Q: The target is a TerB family tellurite resistance protein from Sphingobacteriaceae bacterium.

Target sequence: MFRKDYLQRQFEEFGKVLATILGFKKSGDMQSFENEIEKAVKTFTALELDALLKMDLESFEKMVKHNETLRPDQIKILADLFYERSFVFDKQEQAEDMKDMLSRAYFLYKRYTQELTANEFNLEVNYRLQMITEIIHQPNLQ

Starting nanobody, numbered sequentially along the chain: QVQLVESGGGLVQAGGSLRLSCAASGSISSIIVSGWYRQAPGKQRELVAAILHGGRLKYADSVKGRFTLSRDNAKNTVYLQMNSLKPEDTAVYYCNVWAGRDYWGQGTQVTVSS

Structure prediction before any mutation:
């Protein structure tokens, strides 16, 4: 009961934050976009964005795979933030940065799917998992 | 720490077949994407075939219907069955594995004579 009310408030608050982030991206306000993502990571997961980004990919994957403190909703929130952040990189000139961020989002989404029993909530996440591997392995990103 | 070793290349007549193997050795976390690229002299490296997330297969248009990609997860090995080979398939074939970052093999030469 008590945890369910908390999760519902988290879901509603993140929905508003994500809409704000996407609005900044659409308008081209990249400083506000970055600031709001950093704030959202801290607010919803208690983690620091810069600390996460300083991990190499192998360390990040291990942290995600073995993490026992984040709830599944927090894992999804972090994945959504990393996914959206990946598309601020120019895919021709900053392909490695985009690929790195998409890889981090991939590990988080994959972990999230392992926390669920059915796939009815996973349609968006499964689509994103497929699309990430499509994006990373297109010739213009090599 | 991770090494990919290609094998199975060689010289073959047009219309013939070859099977390439790529064995991964060393410590690797999870193979998410695996596949083959090729590079002919003076050309850019191009995708030939990949196994993407969920086992989804992607082939270059030039090889569809002729090449078949498969993977044996127990052996950490990726295979490319190449049938109906053409002189245009002559290239160095490189194995690629993506497990959060790219790993590449050293290449195996495939030469298709007319």

A: Every structure and every effect on binding here is a computed prediction, not a measurement.

Q: The first change is R101→H in the binder's CDR3. The starting design has no reliable pose, so the arginine has no known partners. How does this variant stack up against the start on predicted binding?

A: Ahead of it, and it becomes the baseline. H101 rests against target L57 and E58. A compact, mostly neutral ring may fit beside that leucine better than a long, charged arginine.

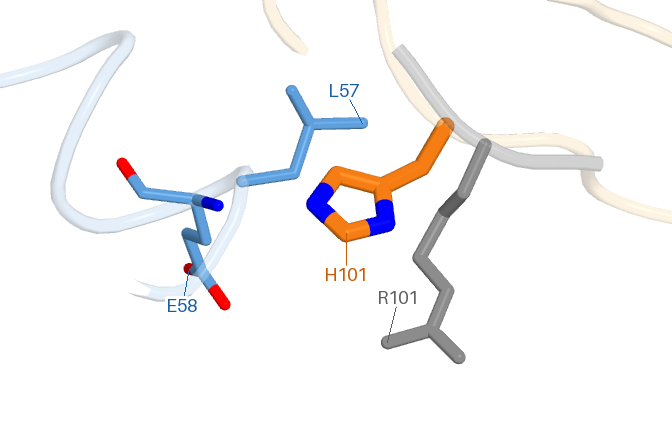
R101→H near target L57 and E58, with the old side chain in gray, the new one in orange and target residues in blue. In every panel, a dashed line is a polar contact in that particular model; only those that persist from model to model count as bonds in the text.

Q: Binder I32, in CDR1, lies against target Y106. Tell me what I32→M does to predicted affinity.

A: It lowers it sharply, leaving no dependable pose, so I32 stays. Methionine is also hydrophobic, which suggests that isoleucine's stiffer, branched shape matters here.

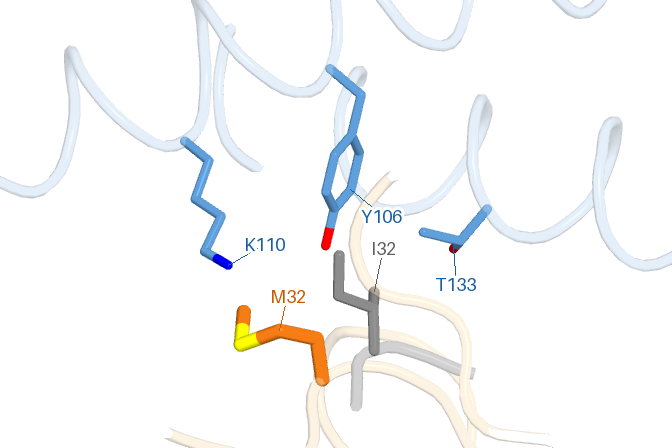
I32→M with target Y106, K110 and T133.

Q: Take I32→L/L52→A/R56→F. Besides I32 touching target Y106, CDR2's L52 leans on target E134 and H137, and R56 forms a salt bridge with E134. Is the combination predicted to weaken binding?

A: Yes, severely. The variant has no credible placement and is dropped. It reshapes one contact, shrinks another and removes a charge pair, so the blame can't be assigned to any one change.

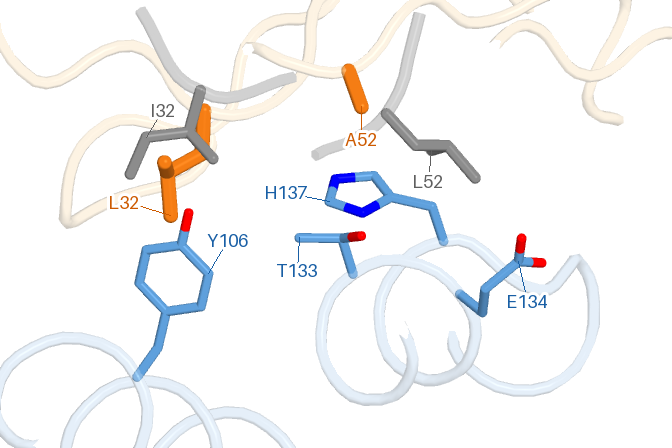
I32→L and L52→A laid onto the earlier design's pose, with target Y106, T133, E134 and H137.

Q: Binder S30, in CDR1, has no consistent contact with the target. How does S30→D compare with the baseline?

A: It is predicted to bind better and is carried forward. D30 forms a salt bridge with target K110, and the interface shifts. Binder Y37 gains a hydrogen bond to target H137, and binder L47 and A50 settle against that histidine as W98 leaves it. Binder I32 and H53 lose their contacts with target Y106. The gain could come from the charge pair, the rearrangement or both.

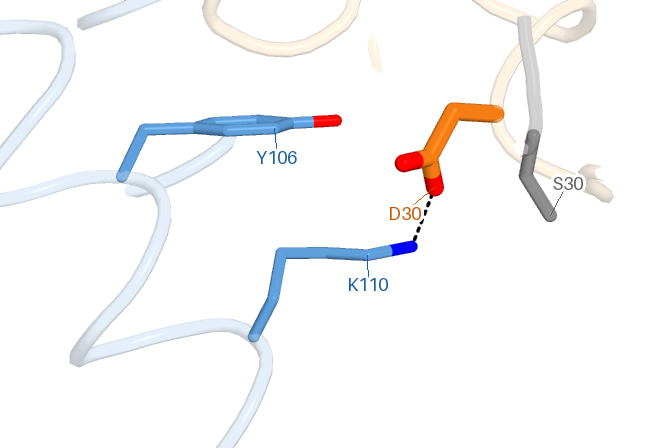
S30→D with target Y106 and K110.

Q: Binder V33 touches target T133, and R56 contacts target Q130 while pairing with E134. W98, in CDR3, spans target S103, Y106, I132, T133 and I136. What does V33→A/R56→K/W98→F do to expected affinity?

A: It lowers it greatly, and the baseline stands. No trustworthy pose emerges. All three side chains get smaller, so lost packing is plausible, but this variant can't separate their effects.

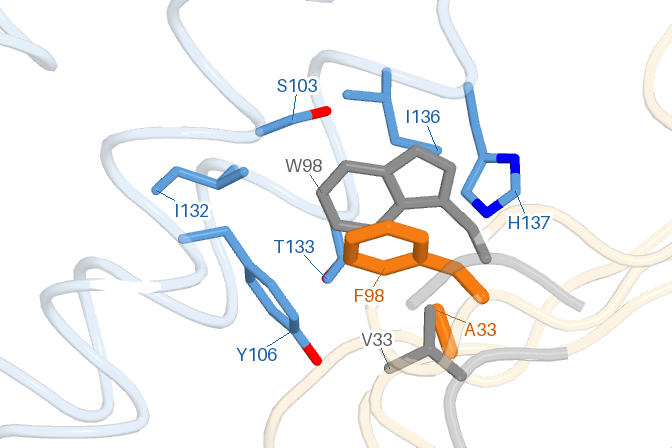
W98→F and V33→A laid onto the earlier design's pose, with target S103, Y106, I132, T133, I136 and H137.

Q: Binder G54, in CDR2, makes no lasting contact. Does G54→L weaken binding in the prediction?

A: No, it strengthens it, and the leucine is kept. L54 packs against target N126 and Q130, and its backbone hydrogen bonds to Q130. Covering helix surface that glycine left open probably helps, even though the salt bridge from binder D30 to target K110 drops out.

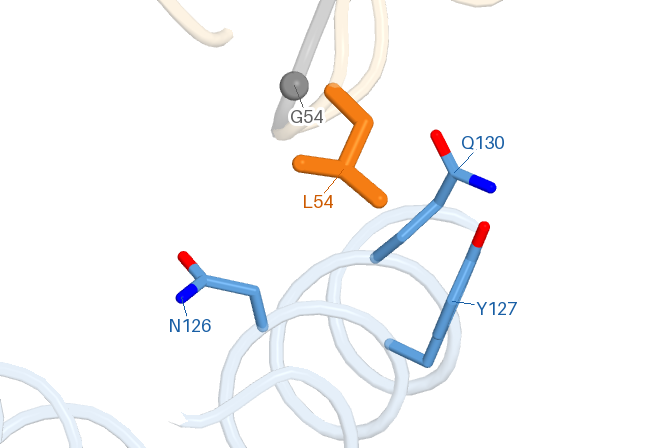
G54→L with target N126, Y127 and Q130.

Q: Now W98→F alone, with the binder's tryptophan still covering target S103, Y106, I132, T133 and I136. Where does that stand against the baseline?

A: Far behind on predicted binding, with no settled pose, so W98 remains. Phenylalanine's single ring probably can't bridge the two target helices as the broader indole does. This change may have been enough to sink the earlier triple variant.

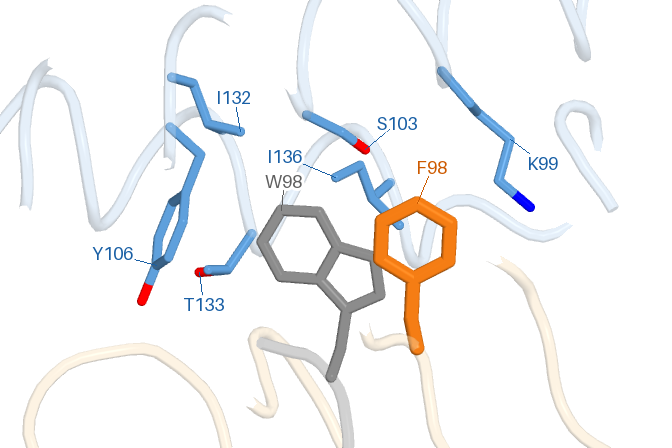
W98→F with target K99, S103, Y106, I132, T133 and I136.

Q: Binder R56 has its salt bridge to target E134. Tell me the computed effect of R56→N on affinity.

A: It raises it, giving a new baseline. N56 hydrogen bonds to target Q130, and the salt bridge is gone. That charge pair appears dispensable, and a short amide may be easier to hold in place than a flexible arginine.

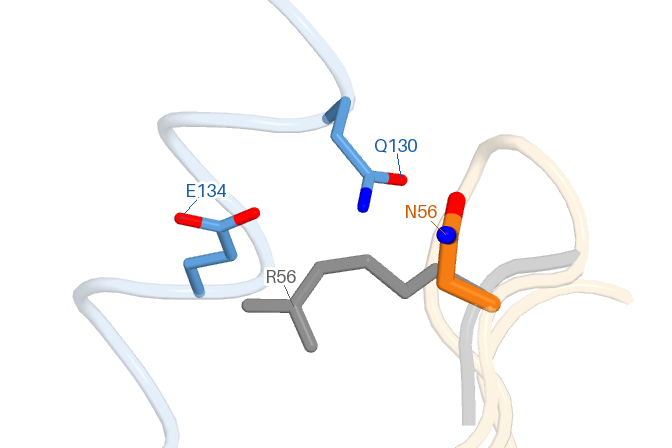
R56→N with target Q130 and E134.

Q: Binder N96, at the base of CDR3, only grazes target H137. Is N96→S expected to weaken binding?

A: Yes, it is, so N96 is retained. Serine makes no regular contact with the target. Losing so faint a touch hardly explains the result, and the asparagine may also support the binder's own loop.

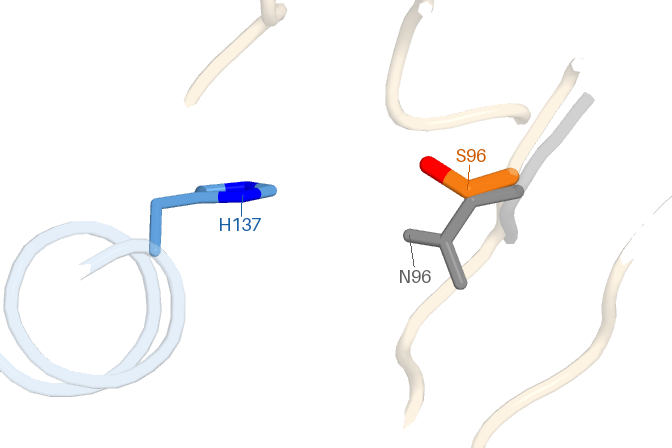
N96→S with target H137.

Q: Binder L52 now sits against target Q130, T133 and E134. How does L52→M stack up?

A: Its predicted binding falls far behind the baseline's, and it is discarded. There is no convincing pose. Leucine's forked end may fit this stretch of helix in a way that methionine's straight, flexible chain can't.

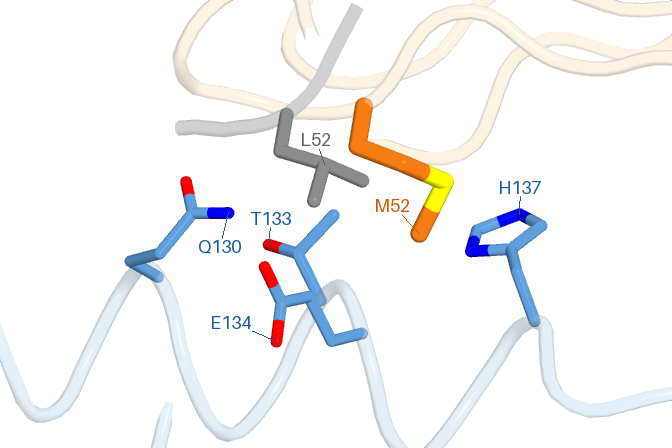
L52→M with target Q130, T133, E134 and H137.

Q: Binder H101 currently packs against target L57 and F107 and hydrogen bonds to E61. What does going back with H101→R do to modelled affinity?

A: It lowers it steeply and the pose becomes uncertain, so histidine stays. Arginine could in principle pair with the glutamate, but this site seems to prefer a ring that serves both its hydrophobic and polar neighbors. That agrees with the first variant.

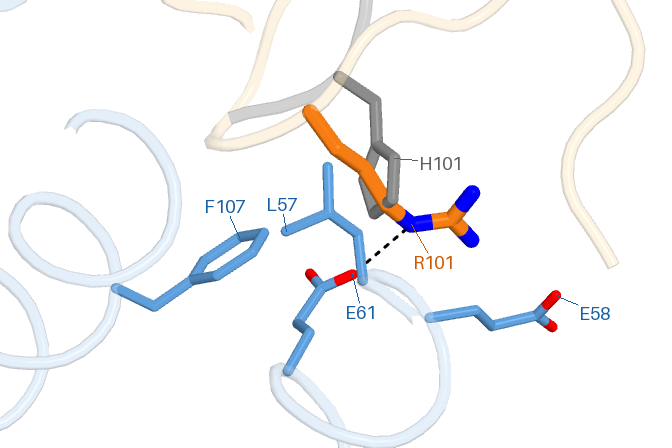
H101→R with target L57, E58, E61 and F107.

Q: Consider L52→R, again replacing the binder leucine that contacts target Q130, T133 and E134. Does it weaken predicted binding?

A: Yes, by a wide margin, with no reliable docking, and L52 is kept. Having E134 nearby doesn't rescue a positive charge. Since methionine also fares badly, the requirement is probably leucine's shape as much as its hydrophobicity.

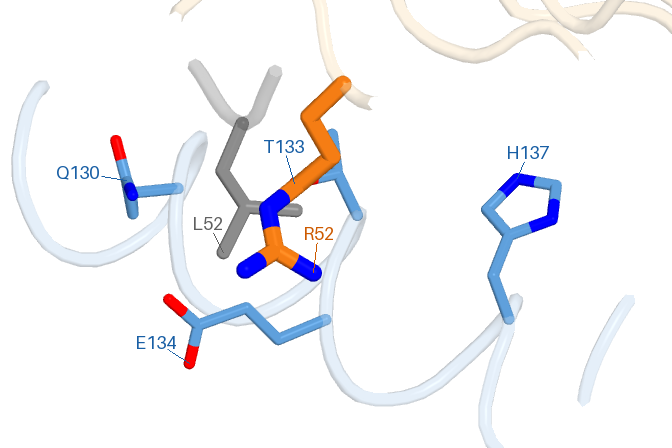
L52→R with target Q130, T133, E134 and H137.

Q: In the binder, I28 has no stable contact and V33 touches target T133. H53 lies along target N126, L129, Q130 and T133, hydrogen bonding to N126 and, through its backbone, to Q130 and T133. How does I28→T/V33→S/H53→F compare with the baseline?

A: It comes out ahead in the prediction, and all three changes are adopted. T28 still has no regular partner. S33 keeps the T133 contact and adds a hydrogen bond to target H137. F53 gives up the N126 hydrogen bond and the packing against T133, but keeps the other packing and both backbone bonds.

Elsewhere, binder D30 gains a backbone hydrogen bond to target Y106, binder I32 meets Y106 and T133, and binder W98 loses T133. The serine's new bond or a more hydrophobic ring beside L129 could help, but no change is isolated.

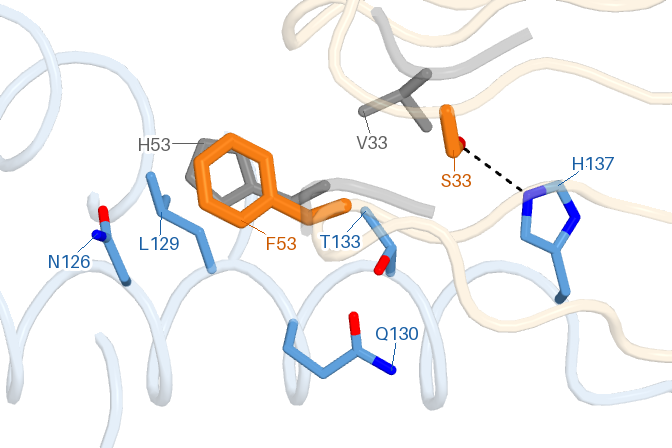
H53→F and V33→S with target N126, L129, Q130, T133 and H137.

Q: Binder D102, in CDR3, forms a salt bridge with target K99. Tell me what D102→R does to predicted affinity.

A: It lowers it heavily, so D102 stays. R102 hydrogen bonds to the backbone of target I136 instead. Binder S29 gains a backbone hydrogen bond to target K110, while binder D30 pairs with target K65 but comes close to the like-charged E61. Reversing the charge opposite K99 probably removes an anchor and lets the binder shift.

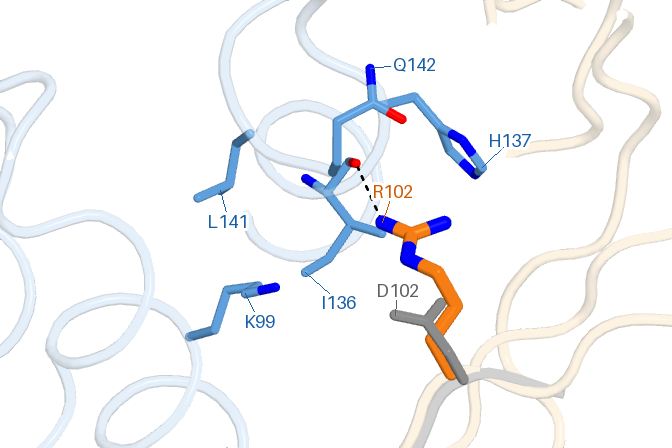
D102→R with target K99, I136, H137, L141 and Q142.

Q: Binder N56 hydrogen bonds to target Q130. Does N56→Y weaken computed binding?

A: Yes, drastically. No clear pose remains, and the asparagine is retained. Tyrosine may be too bulky to make the same bond, consistent with the short amide also beating arginine.

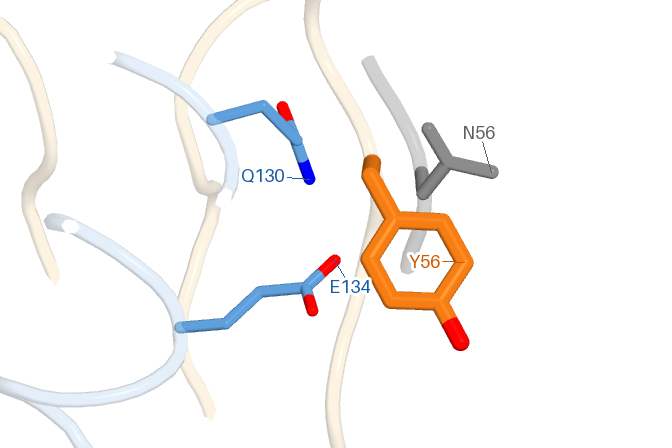
N56→Y with target Q130 and E134.

Q: Which design is best overall?

A: The one carrying I28→T/S30→D/V33→S/H53→F/G54→L/R56→N/R101→H. It is predicted to bind far better than the start, and its interface is modelled with confidence.

Final sequence: QVQLVESGGGLVQAGGSLRLSCAASGSTSDIISSGWYRQAPGKQRELVAAILFLGNLKYADSVKGRFTLSRDNAKNTVYLQMNSLKPEDTAVYYCNVWAGHDYWGQGTQVTVSS

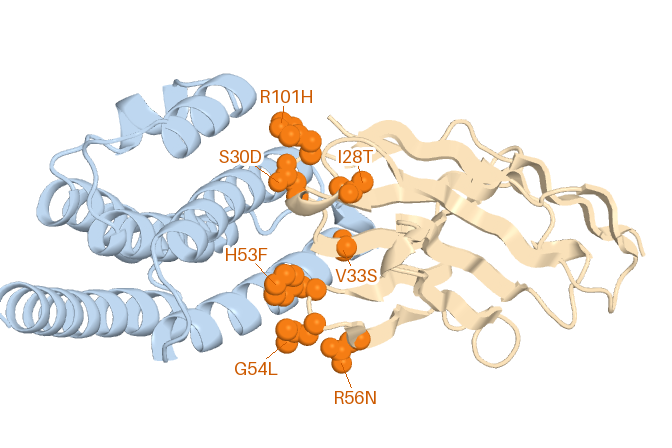
The whole final complex, with the target in pale blue, the binder in pale orange and side chains that differ from the start as orange spheres.

Q: What does this target want from a binder?

A: The predictions favor closely fitted packing on its helices, edged with short polar side chains. In CDR3, they favor a broad tryptophan at 98 across target S103, Y106, I132 and I136, histidine at 101 against L57, F107 and E61, and aspartate at 102 facing K99. Asparagine is preferred to serine at 96.

In CDR2, they favor leucines at 52 and 54 and a short amide at 56, all around target Q130. Phenylalanine at 53 lies there too, though its support comes only from a combined variant.

In CDR1, they favor isoleucine at 32 against target Y106 and T133, and aspartate at 30, whose salt bridge to K110 comes and goes but is present in the final design. Binder S33, Y37 and A50 surround target H137, though their individual contributions are unknown.

The predictions argue against methionine at 32 or 52, a smaller ring at 98, tyrosine at 56, and arginine at 52, 56, 101 or 102, even where a target glutamate lies close by.